The target is a putative P27-family phage terminase small subunit from Bacillales: MAHEYKPKNIRKKAAKDVFYTLANELEKVNKLNDKTYLIINNFALLEQIKLDLIDDIRARGVVELFKNGSQEMMRDNKSVDKVMNTIERQRRLLAELRLTPASEREIVGMVATVEESDEFEKY

The starting antibody Fv, with heavy (HC) and light (LC) chains each numbered sequentially: VH: QVQLVQSGAEVKKPGASVKVSCKGSGYTFTDYNIHWVRQAPGQRLEWIGEIDPLMRVTYYNQKFKGRVTLTVDISASTAYMELSSLRSEDTAVYYCARDSDTESLENGIGVWGQGTLVTVSS VL: DVVMTQSPLSLPVTPGEPASISCRSSQSLLFLGLYTFLNWYLQKPGQSPQLLIYGVSNRASGVPDRFSGSGSGTDFTLKISRVEAEDVGVYYCMQDRFIPYTFGQGTKVEIK

In silico complex, binder last:
């Protein structure tokens, strides 16, 4: 049997959904292989990290109270910058899928179908 | 302390079905895949399949496709393996096991249940 | 399926002596030059299998350092530097790169 690609170090449902959606779309265009697997697994891992950072922002807001001795001030929640960095890294990974063997038209079609909920049955 | 505890031994006739349970404790049940592996008397270990409990994605050894069904009950932290159309050669100890907790793609199957003897005899 | 072949199948040992078990796979277990999906298990008499080594050479938690693994793509070796009485049982290599995952025939290690 051919090698079966599975998410690794990904625990959140939304992040696993992204992994399986991207894997299914790459498989449809015959571009699911060892290299593209690492790209989509990293993409999904970044999605998980991004979701955790967004949860922190929801809990603490975009600014936070910072104490330095007897002084208090408001400063940016560091998770906001980390979310933006994570989004940019995800953009770079997605661009690699468009620049690797997959065509730009196939990648555009892939984005249009990302919302499908597929359960993968594997042998 | 991570544990997998399986249901007790079963005796079945050919043509029947068996459902073995595997309850996980000491960890977040949905974080790791559960594998099922069997061992007939005096034989090597044979991988049956695995399930992602969170996504309910299953992977089967093709040898068993059509006869095996893997399911989970997340609220009970329990995995199930159902094997149908039993034959005498299905007599074996059936193990559930959990993925190891490593940060590498290399991880192996780390935590094993105690095994469930299923005997199929006429 | 990937065929895993162990040698020897029976290995009587004297306590305190080294032991070595060979495993070959019918296909390379090397993934992108970075990872190798080869594991070793010990099944002691009457017990469930226990993971000894994952990824060729990484000892699982609690496994003594007298156990070591080595190898490449298709040829792998498990070594026990000084066999102890509790090391008796059947040793299996296992590949988890390709579904179905497959085990070797087993090597029965026993005190002579």
């Amino acid at each position: 049997m051919a090698h079966e690609y599975k998410p690794k170090n990904i625990r959140k449902k939304a992040a696993k959904d992204v992994f399986y959606t991207l894997a299914n779309e790459l498989e449809k265009v015959n571009k699911l292989n060892d290299k593209t697997y690492l790209i989509i697994n990293n993409f999904a891992l970044l999605e998980q990290i991004k979701l955790d950072l967004i949860d922190d922002i929801r809990a603490r807001g975009v600014v936070e109270l910072f104490k330095n001795g007897s002084q208090e001030m408001m400063r940016d929640n560091k998770s906001v910058d980390k979310v933006m960095n994570t989004i940019e890294r995800q953009r770079r990974l997605l661009a690699e899928l468009r620049l690797t063997p997959a065509s730009e038209r196939e990648i555009v079609g892939m984005v249009a179908t990302v919302e499908e909920s597929d359960e993968f049955e594997k042998y | 302390q991570v544990q997998l505890v399986q249901s007790g031994a079963e005796v079945k006739k050919p043509g029947a079905s068996v459902k073995v349970s595997c309850k996980g404790s000491g960890y977040t049940f949905t974080d790791y895949n559960i594998h099922w592996v069997r061992q007939a008397p005096g034989q090597r270990l044979e991988w049956i399949g695995e399930i992602d409990p969170l996504m309910r994605v299953t992977y089967y050894n093709q040898k068993f496709k059509g006869r095996v069904t893997l399911t989970v009950d997340i609220s009970a932290s329990t995995a199930y393996m159902e094997l149908s159309s039993l034959r005498s050669e299905d007599t074996a100890v059936y193990y559930c096991a959990r993925d190891s907790d490593t940060e590498s793609l290399e991880n192996g199957i780390g935590v094993w249940g105690q095994g469930t003897l299923v005997t199929v005899s006429s | 399926d990937v065929v895993m072949t162990q040698s020897p199948l029976s290995l009587p040992v004297t306590p305190g002596e080294p032991a070595s078990i060979s495993c070959r796979s019918s296909q390379s277990l090397l993934f992108l030059g970075l990872y190798t999906f080869l594991n070793w298990y010990l099944q002691k008499p009457g017990q469930s299998p226990q993971l000894l080594i994952y990824g060729v050479s990484n000892r699982a938690s609690g496994v003594p350092d007298r156990f070591s693994g080595s190898g490449s793509g298709t040829d792998f070796t498990l070594k026990i530097s000084r066999v102890e009485a509790e090391d008796v049982g059947v040793y299996y290599c296992m590949q988890d790169r390709f579904i179905p995952y497959t085990f070797g025939q087993g090597t029965k290690v026993e005190i002579k």

All structures and binding changes here are computed predictions, not measurements.

Problem: Do HC methionine 55 to lysine and HC asparagine 107 to tryptophan make a tighter or a looser binder than the start?

Solution: Far looser, by prediction, so the start remains the current lead. HC Met55 rests against target Lys13, Lys16, Asp17 and Tyr20, while HC Asn107 grazes target Lys8. The mutant cannot be placed reliably, but a lysine among lysines may be repelled.

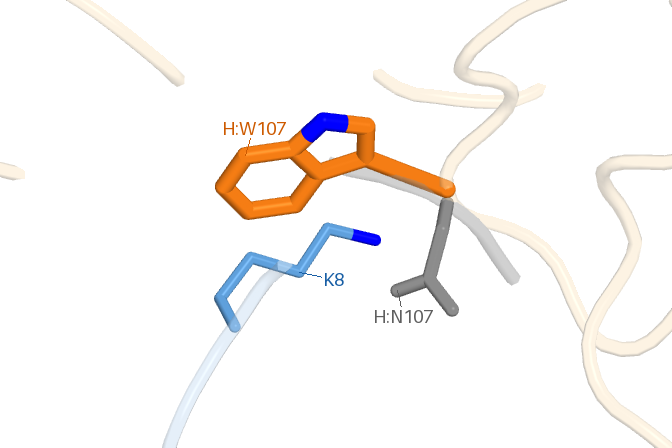
HC asparagine 107 to tryptophan, overlaid on the earlier pose near target Lys8, with the old side chain gray, the new orange and the target blue. These views use one predicted model apiece and draw its polar contacts as dashes; a bond that most other predictions lack is treated as absent in the text.

Problem: Does a mutant with HC threonine 102 to valine and LC phenylalanine 31 to tyrosine at least match the current lead?

Solution: No, its predicted binding falls short. HC Thr102 only brushes target Lys8 and Asn9, whereas LC Phe31 lies against target Asp34 and Tyr37. An added hydroxyl may fit poorly there, though the new pose is uncertain.

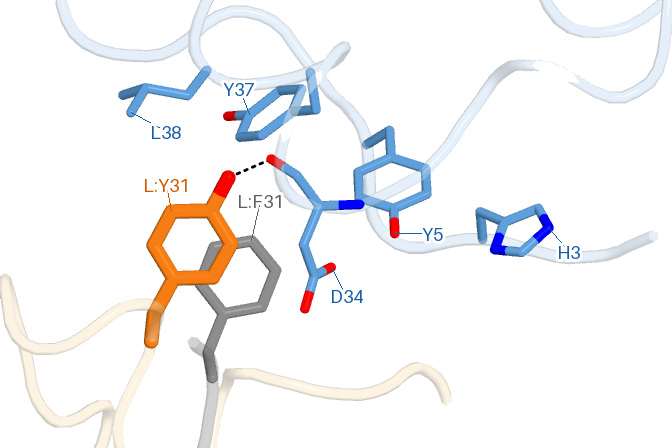
LC phenylalanine 31 to tyrosine, with target Asp34, Tyr37 and Leu38.

Problem: Following HC tyrosine 32 to leucine and HC glutamate 103 to glycine, how does binding compare?

Solution: The mutant is predicted to bind better and becomes the current lead. HC Leu32 gives up a faint contact with target Arg11. HC Gly103 makes a backbone hydrogen bond to target Asn9, which glutamate hardly reached. Glycine's flexibility may allow this, although either replacement could contribute.

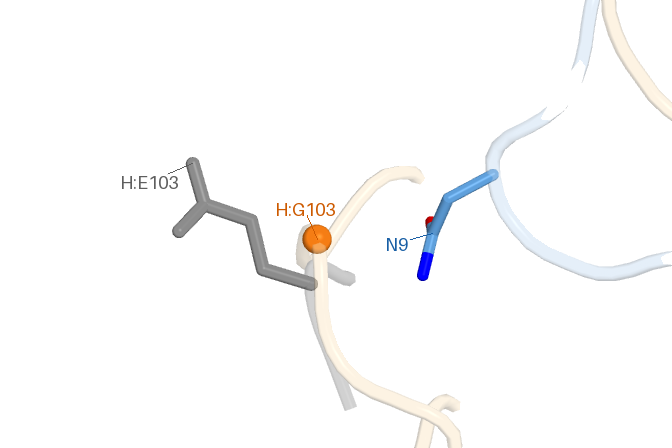
HC glutamate 103 to glycine, with target Asn9.

Problem: What do HC leucine 105 to isoleucine and LC phenylalanine 31 to tyrosine do to affinity?

Solution: They lower predicted affinity sharply. In the current lead, HC Leu105 leans on target Lys8, and LC Phe31 on target Asp34 and Tyr37. No dependable pose emerges, but the tyrosine again accompanies a loss.

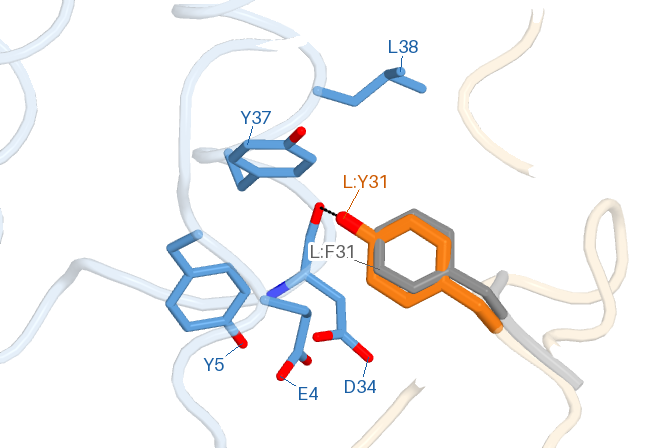
LC phenylalanine 31 to tyrosine, with target Tyr5, Asp34 and Tyr37.

Problem: What would you expect from HC aspartate 52 to proline and HC glycine 103 to isoleucine?

Solution: Much weaker predicted binding, with no trustworthy pose. Proline cannot keep the aspartate's salt bridge to target Lys16, and isoleucine may resist the backbone shape that lets glycine bond to target Asn9.

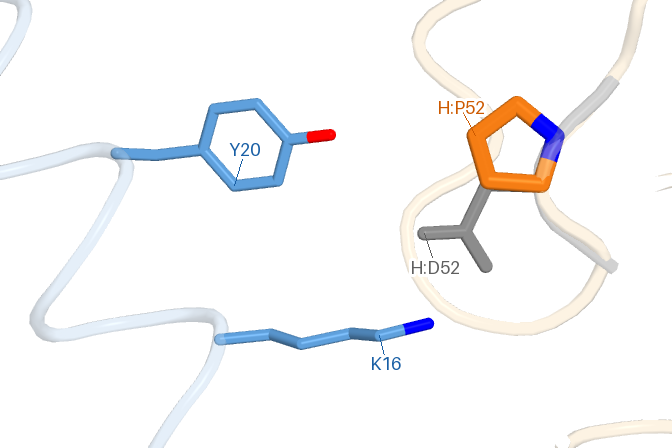
HC aspartate 52 to proline, overlaid on the earlier pose near target Lys16 and Tyr20.

Problem: Is the mutant with HC aspartate 52 to glutamine and HC leucine 105 to isoleucine tighter or looser?

Solution: It is computed to be far looser. The original residues meet target Lys16 and Lys8, respectively, and the new contacts are unresolved. Glutamine is polar but neutral, so losing the charge pair with target Lys16 is a plausible cause.

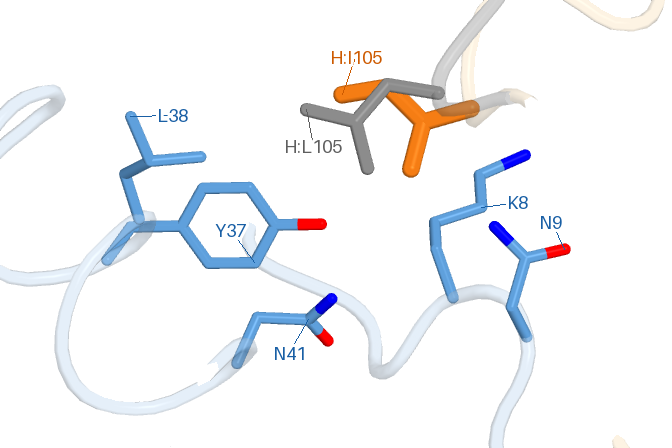
HC leucine 105 to isoleucine, overlaid on the earlier pose near target Lys8, Tyr37 and Leu38.

Problem: With HC leucine 105 to isoleucine, LC leucine 34 to methionine and LC phenylalanine 98 to lysine, is the binder at least as good?

Solution: Yes, predicted binding roughly matches the current lead, which is kept. HC Ile105 still rests on target Lys8, while LC Met34 loses a marginal contact with target Leu38. LC Lys98 turns a slight touch on target Glu4 into a salt bridge, and LC Ile99 adds a backbone hydrogen bond there, without net benefit. The isoleucine seems tolerable, which casts suspicion on its earlier partners.

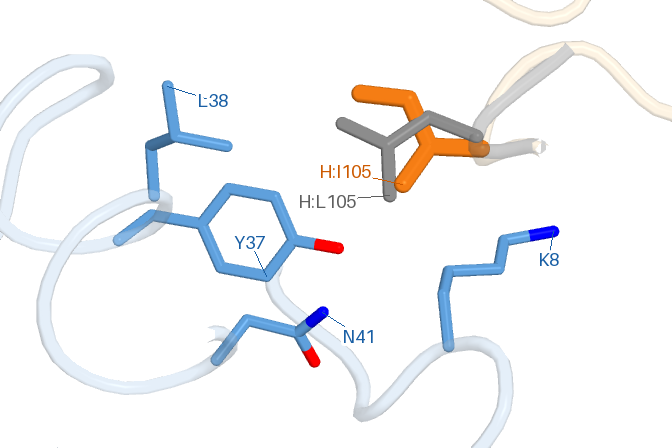
HC leucine 105 to isoleucine, with target Lys8, Tyr37, Leu38 and Asn41.

Problem: How does binding compare after HC threonine 30 to glutamate, LC phenylalanine 98 to asparagine and LC isoleucine 99 to phenylalanine?

Solution: It is modelled as comparable, and the current lead stays. HC residue 30 skims target Lys16 either way, LC residue 98 shifts its light touch from target Glu4 to Ala2 and His3, and LC Phe99 keeps the packing against target Glu4. These positions appear permissive.

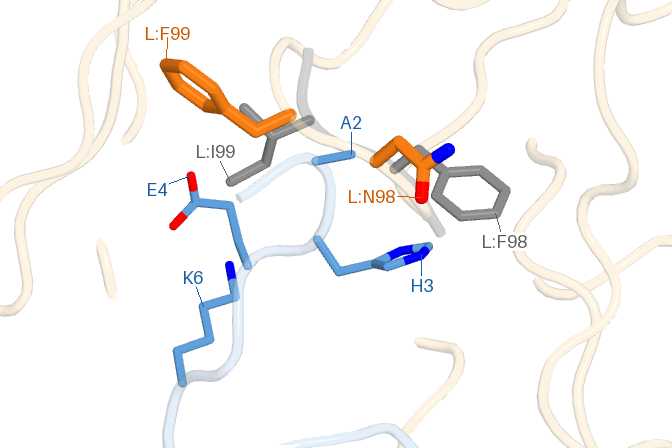
LC isoleucine 99 to phenylalanine and LC phenylalanine 98 to asparagine, with target Ala2, His3 and Glu4.

Problem: What do HC aspartate 31 to asparagine and HC glutamate 50 to asparagine do to affinity?

Solution: Predicted affinity drops steeply. HC Asn31 still touches target Arg11 but loses the salt bridge, and HC Asn50 trades a salt bridge with target Lys6 for a hydrogen bond to target Glu4. HC Tyr59 and LC Tyr101 also gain contact with that glutamate, while HC Met55 leaves target Lys13 and HC Tyr59 loses its bond to target Tyr20. Neutral contacts apparently cannot replace the charge pairs.

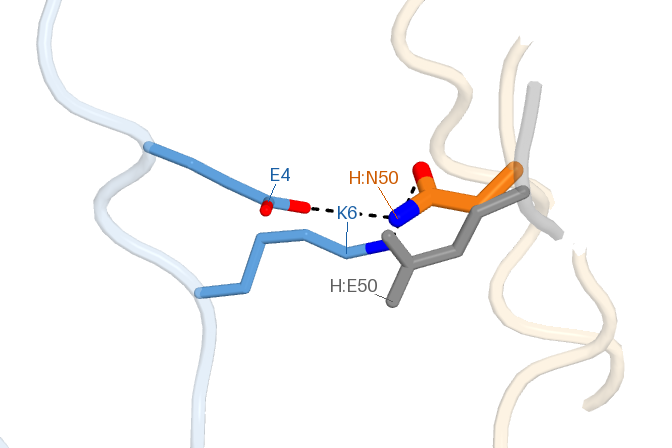
HC glutamate 50 to asparagine, with target Glu4 and Lys6.

Problem: What would you expect from HC aspartate 52 to asparagine, HC aspartate 101 to leucine and HC asparagine 107 to aspartate?

Solution: Greatly weakened binding is predicted. In the current lead, the aspartates pair with target Lys16 and Arg11, and HC Asn107 hydrogen-bonds to target Lys8. The mutant's placement is unclear, but removing both salt bridges probably costs more than the new acid repays.

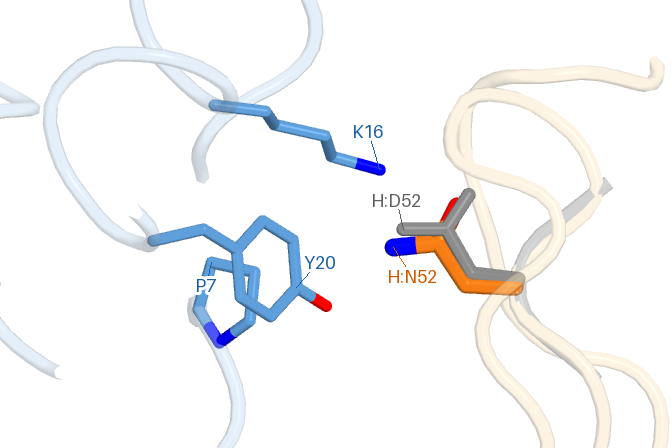
HC aspartate 52 to asparagine, overlaid on the earlier pose near target Lys16 and Tyr20.

Problem: Do HC glycine 103 to serine, LC phenylalanine 31 to tyrosine and LC isoleucine 99 to tyrosine give a tighter or a looser binder?

Solution: Much looser, as modelled. LC Tyr31 hydrogen-bonds to the backbone of target Asp34 and exchanges target Tyr37 for Leu38, while LC Tyr99 stays against target Glu4. However, the pose shifts, HC Ser103 loses the bond to target Asn9, and HC Leu105 leaves target Lys8. The disturbed HC loop may outweigh the new bond.

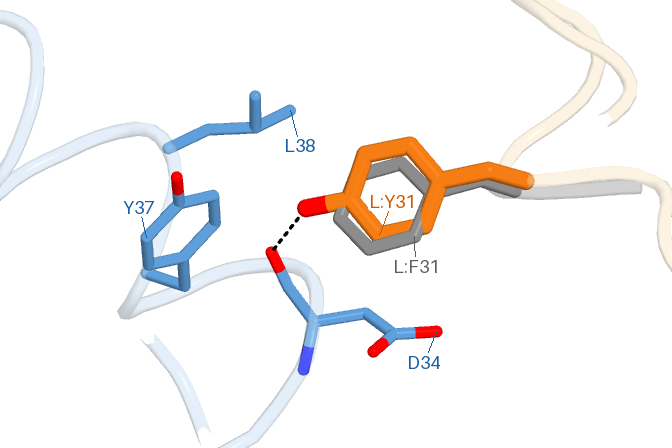
LC phenylalanine 31 to tyrosine, with target Asp34, Tyr37 and Leu38.

Problem: Does a mutant with HC glycine 103 to leucine, HC leucine 105 to arginine and LC arginine 97 to tryptophan measure up to the current lead?

Solution: No, it is predicted to fall far short, and its pose is unsettled. Tryptophan cannot form LC Arg97's salt bridge to target Asp34. HC Arg105 may repel target Lys8, where leucine rested, and HC Leu103 may disrupt the backbone bond to target Asn9.

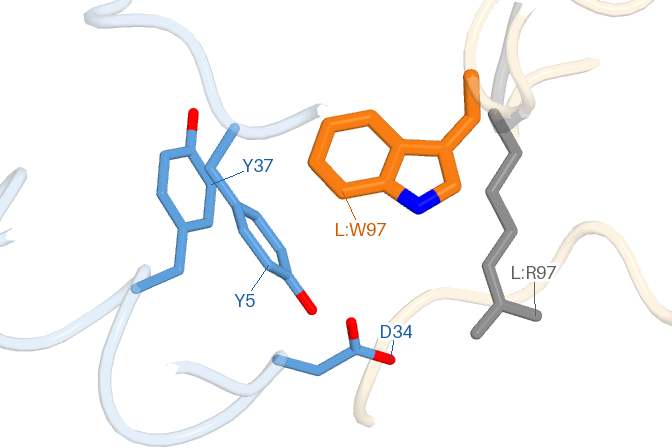
LC arginine 97 to tryptophan, overlaid on the earlier pose near target Tyr5, Asp34 and Tyr37.

Problem: Following LC phenylalanine 31 to leucine, LC leucine 32 to asparagine and LC leucine 34 to glutamate, how does binding compare?

Solution: Predicted binding improves, and this mutant becomes the current lead. LC Leu31 keeps target Asp34 and Tyr37 and adds Leu38. LC Asn32 releases target Asp34 and Lys35 but retains Leu38, which LC residue 34 still only grazes and LC Tyr35 now presses against. The loop may sit better on this helix, though no single replacement can be credited.

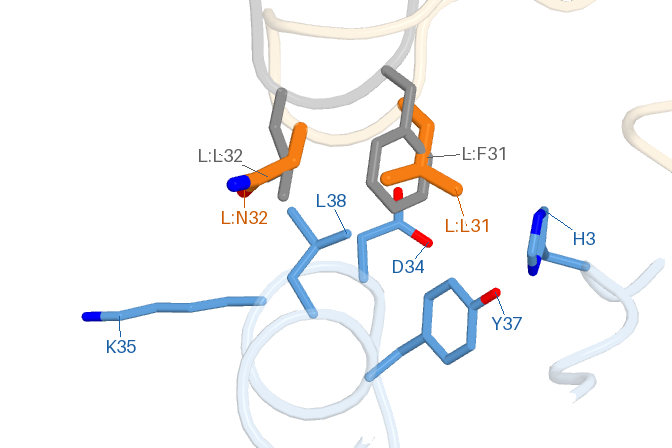
LC phenylalanine 31 to leucine and LC leucine 32 to asparagine, with target Asp34, Lys35, Tyr37 and Leu38.

Problem: What do HC methionine 55 to glutamate, LC leucine 31 to lysine and LC tyrosine 101 to glutamate do to affinity?

Solution: Computed affinity falls heavily, with no reliable pose. Charges replace HC Met55, which lies along the target helix from Lys13 to Tyr20, and LC Leu31, beside target Tyr37 and Leu38. LC Tyr101, which hydrogen-bonds to target Lys6, also goes. Burying charge at packing sites may be costly even with opposite charges nearby.

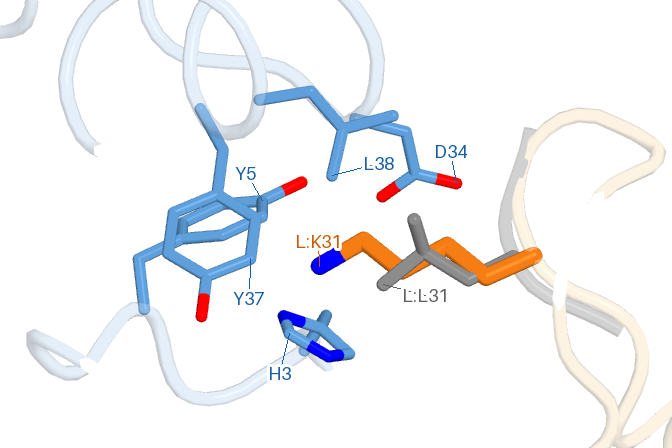
LC leucine 31 to lysine, overlaid on the earlier pose near target Asp34, Tyr37 and Leu38.

The best design overall is: VH: QVQLVQSGAEVKKPGASVKVSCKGSGYTFTDLNIHWVRQAPGQRLEWIGEIDPLMRVTYYNQKFKGRVTLTVDISASTAYMELSSLRSEDTAVYYCARDSDTGSLENGIGVWGQGTLVTVSS VL: DVVMTQSPLSLPVTPGEPASISCRSSQSLLLNGEYTFLNWYLQKPGQSPQLLIYGVSNRASGVPDRFSGSGSGTDFTLKISRVEAEDVGVYYCMQDRFIPYTFGQGTKVEIK

It carries HC Leu32 and Gly103 with LC Leu31, Asn32 and Glu34. It is predicted to bind far better than the start, with moderate confidence in the modelled interface.

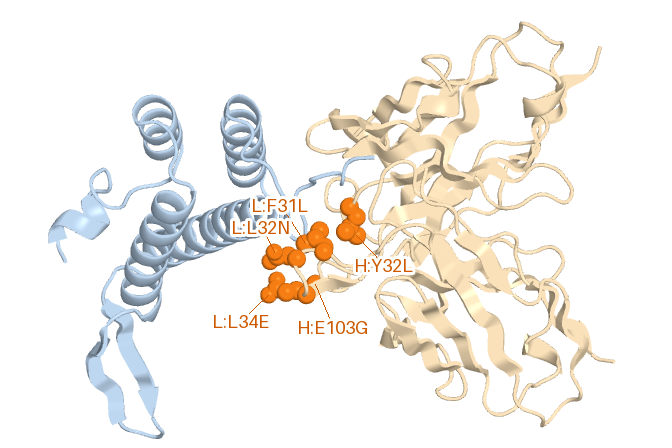
The final complex, with the target pale blue, the binder pale orange and side chains that differ from the start as orange spheres.

The predictions favor a binder that complements this target's charges: acids at HC 31 and 101 for target Arg11, HC 50 for target Lys6 and HC 52 for target Lys16, plus LC Arg97 for target Asp34. They favor nonpolar packing from HC Met55, LC Leu31 and leucine or perhaps isoleucine at HC 105. Glycine at HC 103 suits the backbone bond to target Asn9, while HC Tyr59, HC Asn107 and LC Tyr101 supply further hydrogen bonds. HC 30, LC 98 and LC 99 appear to allow variety.

Because the replacements come in groups, each preference is an inference. The predictions argue against neutralizing the salt-bridging acids, charging the packing positions, enlarging HC Gly103 or placing tyrosine at LC 31.